Researcher: The target is a GNAT family N-acetyltransferase from Microbacteriaceae: MRSSSTRSSRCSTGHRGASTSCVTCSRGSPCSLTEFLRPRPLAAGDRVGDFHCGQEQLDAWLRGRARGNERSGASRAMVSITRDGRVAGYYCLSSSSVVRDEVPTDLSRQQPDAIPVVLLGRLAIDEAFAGRGLGASLLQHATVRAIEAAEAIGIRAILVHAMTEKVVPFYERFGFTRFPGQDPTLYLLLADARKTIV

The starting design is an 83-residue minibinder: MEIDLDKLLEEYLKKQNPEQREVATQYFKENKQWLQLQIPKFDTKEEFAEFFSAFFDFALPLFLGEETDVEGSPFAKFLKIIN

Structure prediction before any mutation:
């Protein structure tokens, strides 16, 4: 199990070869995202065969969507591509809901029993590109898209089911709040999300 | 006024491709109660049906990874009604 420990926005520990500011993602990790194209929908012909995020079910899901031969949930993969055409990371959004009795009052007030949310169903970074801020960039891209829709379509929050406990701090840095319980489910109210985007 | 949301969805889906139908069906399933709450805000069945189509046309791009433009969308005129 490797993808959750290597895919987040964390700069990995590196060495001191860099005391200056930006170059000093000093642990040897590049801080630039210029090597990745802006996220877009997965297209036929995108190279996914060597995608490996350390979670086989996430790898297999992306490959199934690329082949177009699997009927899966109602969402499309949004991919970040290297300039040489390799998928470096992806996310998907889908429609979902949460039960009113299990959420904070701000989310439940004047809402139906099943409160509409956007589910960030998957977020995966290829291990070769871990530690470069791509996970944070994809999460921000997904959040901005959800905010742009929220005013018009009644969405109150983004929901995420973290794959492991190890990635919970990544989401918490972006303002997500964990639900009570053992399962690492987190949410971000879209009203709060606007405050976190500059 | 009485409005059959499932029938409106069936009519909407006839105009969509298979992927759009999957997205719209799931989105409807998760939003049906919210849509029911909007019905009293409309004066006629025809106005609500127009809103229904515009609501889905506006929302589906989010899940399909497509761009949206609220101001240029038929949906924009309904924002005051539902807010």
């Amino acid at each position: 199990m490797r993808s959750s420990s290597t895919r987040s926005s964390r700069c990995s520990t590196g060495h001191r070869g860099a005391s200056t500011s930006c170059v000093t993602c000093s642990r040897g990790s590049p801080c630039s995202l210029t090597e990745f194209l802006r996220p877009r929908p997965l297209a036929a012909g995108d190279r996914v065969g060597d995608f490996h995020c350390g979670q086989e079910q996430l790898d297999a899901w992306l490959r199934g969507r690329a082949r177009g031969n699997e009927r899966s949930g109602a969402s499309r993969a949004m991919v970040s591509i290297t300039r040489d055409g390799r998928v470096a990371g992806y996310y998907c959004l889908s429609s979902s809901s949460v039960v009113r009795d299990e959420v904070p009052t701000d989310l439940s007030r004047q809402q139906p029993d099943a409160i509409p949310v956007v589910l960030l169903g998957r977020l995966a970074i290829d291990e070769a590109f871990a530690g470069r801020g791509l996970g944070a960039s994809l999460l921000q891209h997904a959040t901005v898209r959800a905010i742009e829709a929220a005013e018009a379509i009644g969405i109150r929050a983004i929901l995420v089911h973290a794959m492991t406990e190890k990635v919970v701090p990544f989401y918490e840095r972006f303002g997500f709040t964990r639900f009570p319980g053992q399962d690492p489910t987190l949410y971000l109210l879209l009203a709060d999300a606007r405050k976190t985007i500059v | 006024m009485e409005i059959d949301l499932d029938k409106l969805l069936e009519e909407y889906l006839k105009k969509q491709n298979p992927e759009q139908r999957e997205v719209a069906t799931q989105y409807f399933k998760e939003n049906k109660q919210w849509l029911q709450l909007q019905i009293p805000k409309f004066d006629t069945k025809e106005e609500f049906a127009e809103f229904f189509s515009a609501f889905f046309d506006f929302a589906l791009p989010l899940f399909l990874g497509e761009e949206t433009d609220v101001e240029g969308s038929p949906f924009a005129k309904f924002l005051k009604i539902i807010n």

Where do they meet?

Modeller: Binder helix 2 runs along target Ala74, the strand from Ser95 to Ser97, and Pro112 and Pro116. Binder helix 3 covers a largely nonpolar target helix face bearing Ala149, Ala152 and Ile153, and sets its own Phe63 against the neighboring strands. All structures here are modelled, and the effects on binding are estimates that no experiment has tested.

Researcher: Is binding lost with binder threonine 68 to isoleucine?

Modeller: No, a large gain is predicted. This loop threonine has no steady target contact, whereas isoleucine rests against target Ala149, and binder Glu66 gains a backbone hydrogen bond to target Arg145. A nonpolar side chain plausibly suits that helix face better. The edit carries forward.

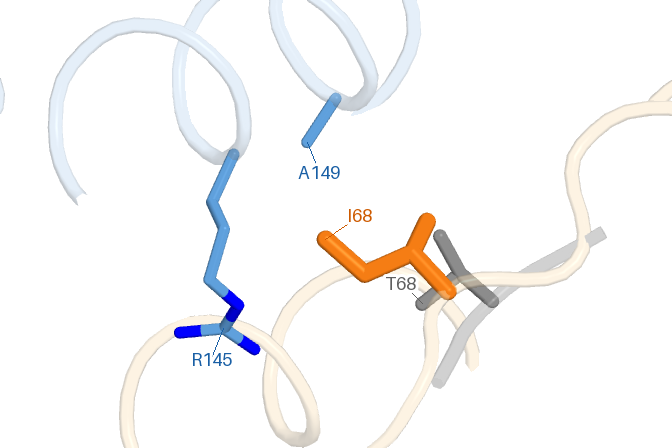
Threonine 68 to isoleucine near target Arg145 and Ala149, with the old side chain gray, the new one orange and target residues blue. In every panel, a dashed line is a polar contact in that particular model; the description keeps to bonds found in a majority of the models.

Researcher: I'm thinking about phenylalanine 55 to alanine for the binder. Worth it?

Modeller: Probably, yes. A gain in binding is predicted, and the edit stays. The helix 3 ring lies against target Ile153, which alanine hardly reaches, and binder Tyr27, Trp34 and Ile68 also lose packing contacts. Those losses don't explain the improvement.

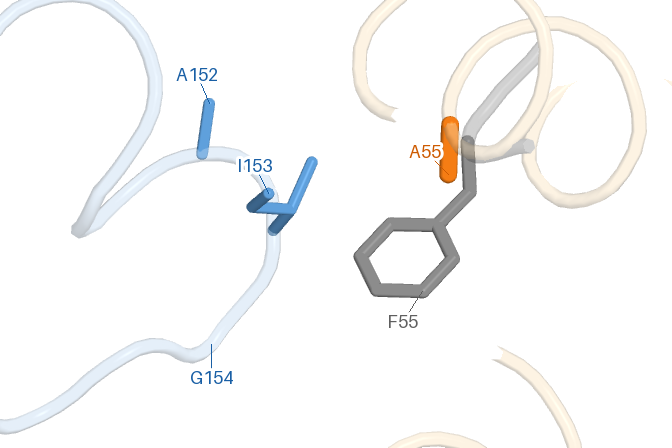
Phenylalanine 55 to alanine near target Ala152, Ile153 and Gly154.

Researcher: Tell me what phenylalanine 63 to lysine, with isoleucine 68 to glutamate, does to affinity.

Modeller: It lowers predicted affinity sharply, so both are dropped. Binder Phe63 nestles against target Leu93, Ser94, Ser95 and Val118, and shares a backbone hydrogen bond with target Arg76. Binder Ile68 now only grazes the target helix. The variant cannot be placed reliably. Charges may be costly on these surfaces, but this round doesn't separate the edits.

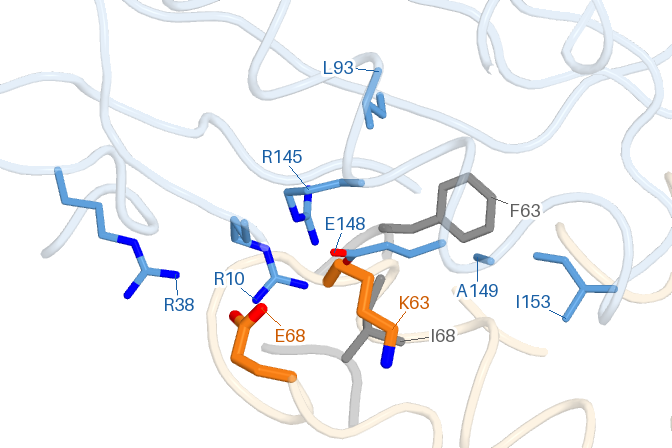
Phenylalanine 63 to lysine and isoleucine 68 to glutamate, overlaid on the earlier pose near target Leu93, Arg145 and Ala149.

Researcher: Is binding lost with glutamate 19 to tyrosine?

Modeller: Yes, predicted binding declines, so glutamate stays. This helix 2 position trades a salt bridge with target Arg76 for packing against target Arg71 and Ser72, while binder Glu22 picks up contacts with target Gly73. A bulky ring may fit poorly beside this loop.

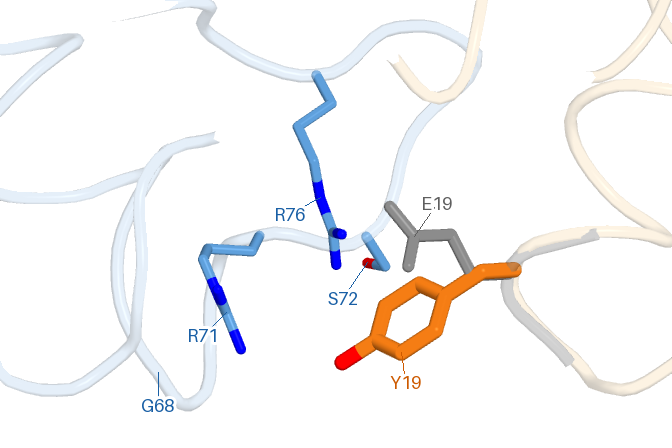
Glutamate 19 to tyrosine near target Arg71, Ser72 and Arg76.

Researcher: Would phenylalanine 75 to methionine be worth it?

Modeller: Probably, yes. Stronger binding is predicted, making this the best design so far. Both side chains reach from helix 4 to target Ala152. Elsewhere, binder Tyr27 and Trp34 regain packing against target Ser95 and Pro116, while some contacts with target Ile153 and Leu93 disappear. Flexible methionine may let the binder settle differently.

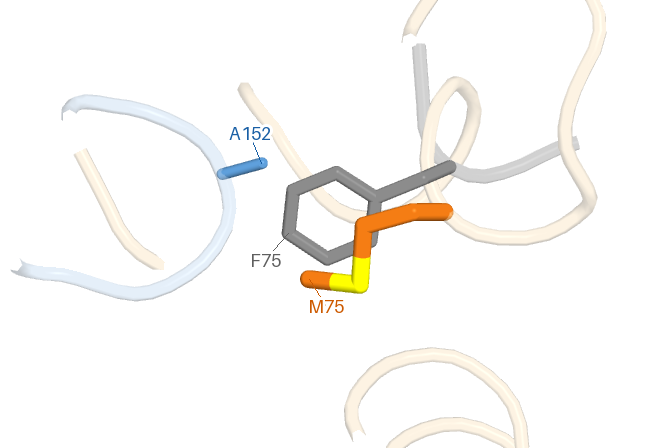
Phenylalanine 75 to methionine beside target Ala152.

Researcher: What do glutamine 33 to arginine and glycine 65 to phenylalanine do to affinity?

Modeller: Together they greatly lower it in the predictions, and neither is kept. Binder Gln33, in helix 2, hydrogen bonds to the backbone of target Asp113 and Ala114. Binder Gly65, in a loop, skims target Pro41, Met78 and Arg145. The variant has no dependable pose. Lost hydrogen bonds or a crowded loop could each be responsible.

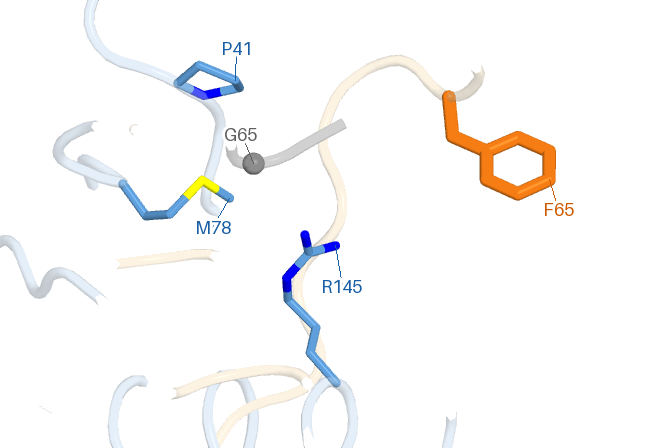
Glycine 65 to phenylalanine, overlaid on the earlier pose near target Pro41, Met78 and Arg145.

Researcher: Is binding lost with glutamate 22 to alanine?

Modeller: No, it's predicted to be preserved. This helix 2 glutamate touches target Ser72 and Gly73 and hydrogen bonds to the latter's backbone. Alanine keeps only the Gly73 packing, suggesting that the rest adds little. With no gain, the edit is left out.

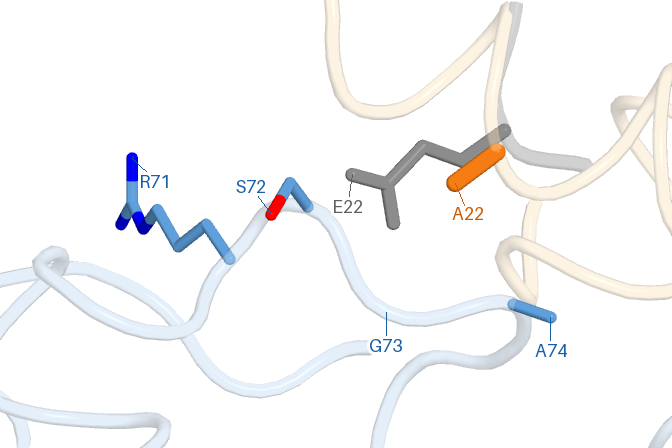
Glutamate 22 to alanine beside target Arg71 through Ala74.

Researcher: I'm considering glutamate 19 to tryptophan with tryptophan 34 to serine. Worth it?

Modeller: Probably not; binding is predicted to fall steeply, so both are set aside. Binder Trp19 leans on target Arg76 in place of the salt bridge. Further along helix 2, Trp34 covers target Pro116, Ile153 and Gly154, whereas serine makes only glancing contacts. Losing that broad ring may hurt, though either edit could contribute.

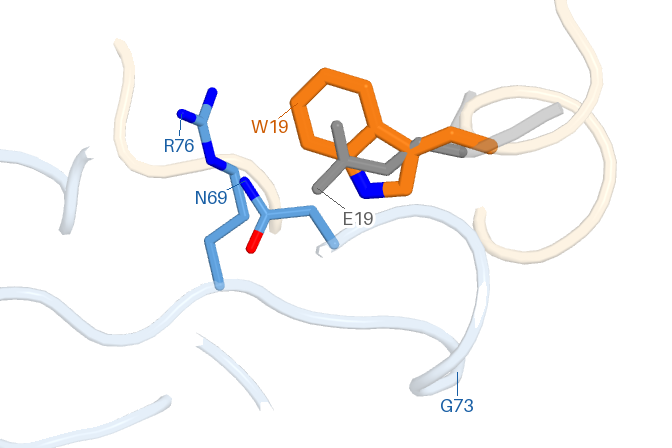
Glutamate 19 to tryptophan near target Asn69, Gly73 and Arg76.

Researcher: Tell me what alanine 59 to lysine plus phenylalanine 63 to isoleucine does to affinity.

Modeller: It lowers computed affinity a great deal, and neither carries forward. No trustworthy pose emerges for this helix 3 pair. Lysine would bring charge near target Ile153, which alanine just brushes, and isoleucine may cover the target strands less well than a flat ring. Their separate effects are unknown.

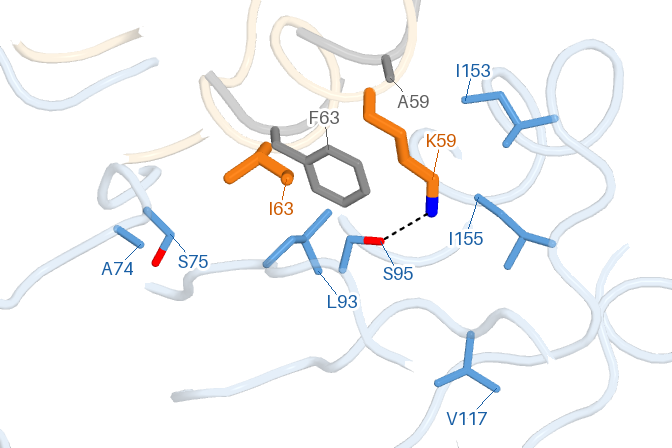
Alanine 59 to lysine and phenylalanine 63 to isoleucine near target Leu93, Ser95 and Ile153.

Researcher: Is binding lost with phenylalanine 63 to arginine alone?

Modeller: Yes, predicted binding drops sharply, so phenylalanine stays. The variant's placement is uncertain, but this round isolates the position. The patch around target Leu93 and Val118 probably prefers a nonpolar ring, which also fits the results for the pairs containing Lys63 and Ile63.

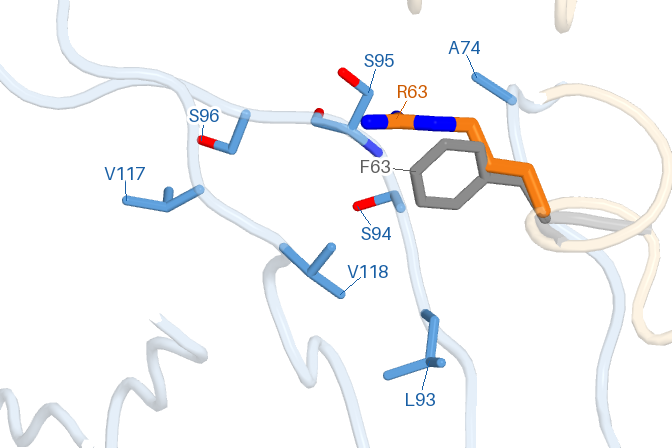
Phenylalanine 63 to arginine, overlaid on the earlier pose near target Leu93, Ser95 and Val118.

Researcher: Is glutamine 26 to histidine worth making?

Modeller: Not for binding; no real change is expected, and glutamine remains. From helix 2, both touch target Ala74 and hydrogen bond to the backbone of target Ser95. Histidine seems to fill the same polar role, although binder Glu22 and Asn31 lose some packing.

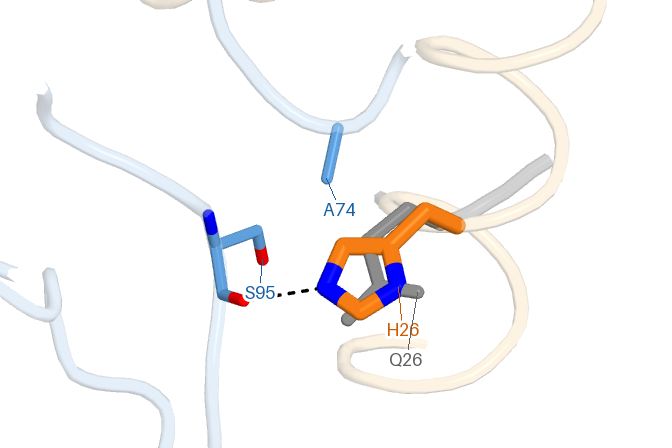
Glutamine 26 to histidine near target Ala74 and Ser95.

Researcher: What do asparagine 31 to alanine and phenylalanine 58 to isoleucine do to affinity?

Modeller: They raise predicted affinity, and both join the best design so far. In helix 2, alanine gives up a hydrogen bond to target Ser95 but still meets target Pro116. In helix 3, isoleucine covers target Ala149, Ala152 and Ile153, as the ring does. Binder Tyr27 and Ala59 regain contacts with target Ile153, while other contacts with target Ser95 are lost. Smaller side chains may seat the helices better, but neither edit can take sole credit.

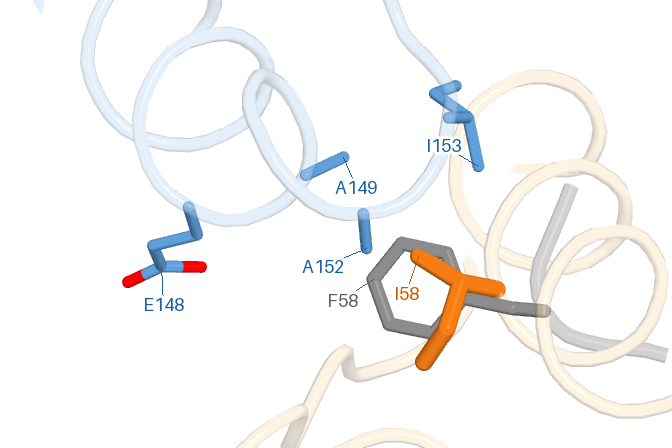
Phenylalanine 58 to isoleucine near target Ala149, Ala152 and Ile153.

Researcher: Is binding lost with leucine 37 to glycine?

Modeller: No, it's expected to hold. This helix 2 leucine touches target Pro112, and glycine makes no lasting contact, so that packing looks dispensable. Without a gain, leucine stays.

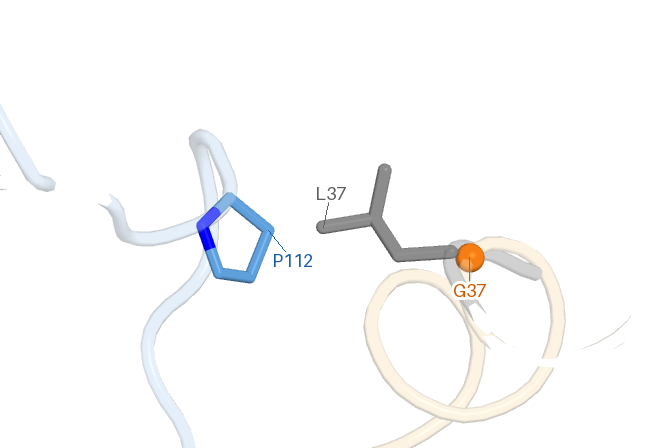
Leucine 37 to glycine beside target Pro112.

Researcher: I'm thinking about glutamate 19 to threonine. Worth it?

Modeller: Not for binding; about the same is predicted, so it isn't adopted. Threonine scarcely reaches target Arg76, the salt bridge disappears, and binder Leu64 loses its contacts with that arginine too. The tyrosine setback may therefore reflect aromatic bulk more than lost charge, which would also fit the pair containing Trp19.

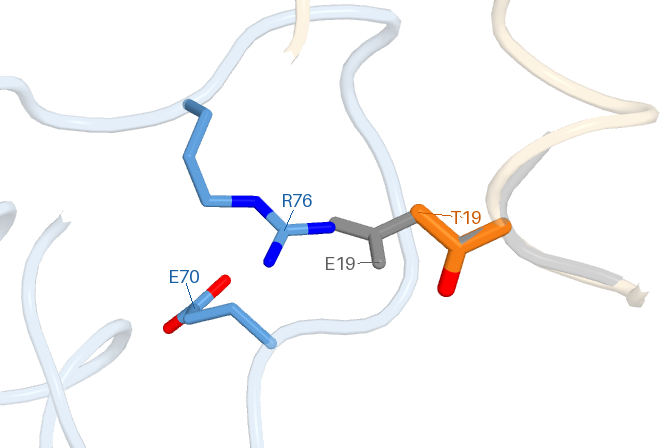
Glutamate 19 to threonine near target Glu70 and Arg76.

Researcher: Tell me what leucine 79 to lysine does to affinity.

Modeller: It leaves modelled affinity about unchanged, and leucine is retained. This helix 4 leucine lies against target Glu151 and Ala152, while lysine only brushes the glutamate. The position may be exposed enough to tolerate charge.

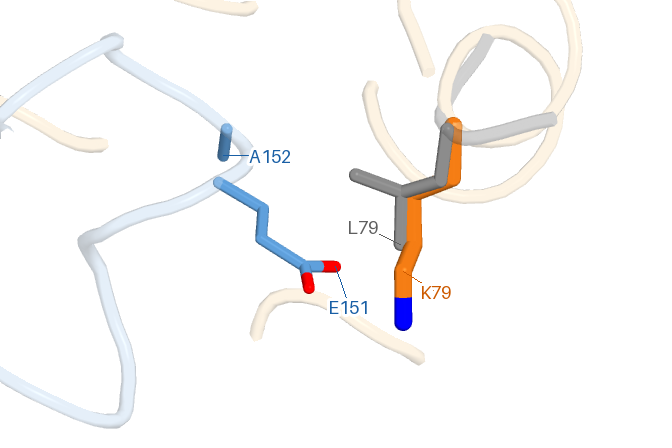
Leucine 79 to lysine near target Glu151 and Ala152.

Researcher: Is binding lost with valine 70 to lysine and asparagine 83 to tyrosine?

Modeller: Yes, a large decline is predicted, and neither is kept. Binder loop position 70 loses its packing against target Ala152. The binder's terminal residue leaves target Glu151 for target Arg38 and Pro39, with hydrogen bonding to target Ser137. Binder Met75 also leaves Ala152. This suggests an unfavorable shift of that end of the binder, which either edit might cause.

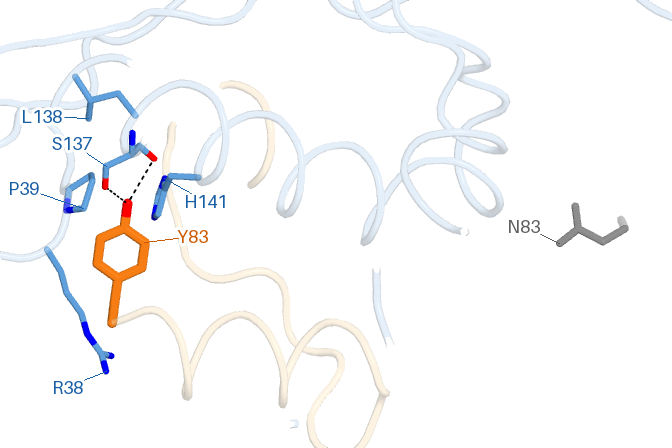
Asparagine 83 to tyrosine, with the old binder overlaid on the new pose near target Arg38, Pro39 and Ser137.

Researcher: Which design is best overall?

Modeller: The one carrying Ala31, Ala55, Ile58, Ile68 and Met75. Its interface is confidently modelled, and its predicted binding is far better than the start's: MEIDLDKLLEEYLKKQNPEQREVATQYFKEAKQWLQLQIPKFDTKEEFAEFFSAAFDIALPLFLGEEIDVEGSPMAKFLKIIN

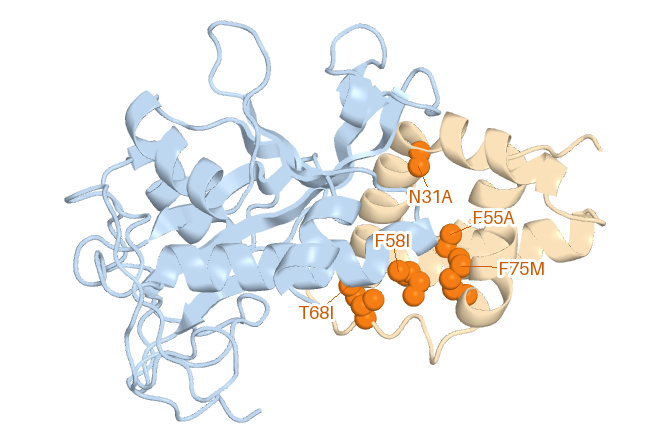
The final complex, with the target pale blue, the binder pale orange and side chains that differ from the start as orange spheres.

Researcher: What does this target want from a binder?

Modeller: The predictions favor phenylalanine at binder position 63 against the target strands, and modest nonpolar side chains at 55, 58, 59, 68, 70 and 75 around the target helix bearing Ala152 and Ile153. The favored design also keeps broad Trp34 and hydrogen-bonding Gln33, though the evidence for these, and for 58, 59 and 70, comes only from paired edits. Hydrogen bonds from binder Glu30 to target Ser97, and from the binder backbone to target Arg76 and Arg145, complete the modelled interface.

Binder positions 19, 22, 26, 37 and 79 each tolerate a substitution. The predictions argue against positive charge at 63 and aromatic bulk at 19 and, less certainly, against charge at 59, 68 or 70, or a large residue at 65.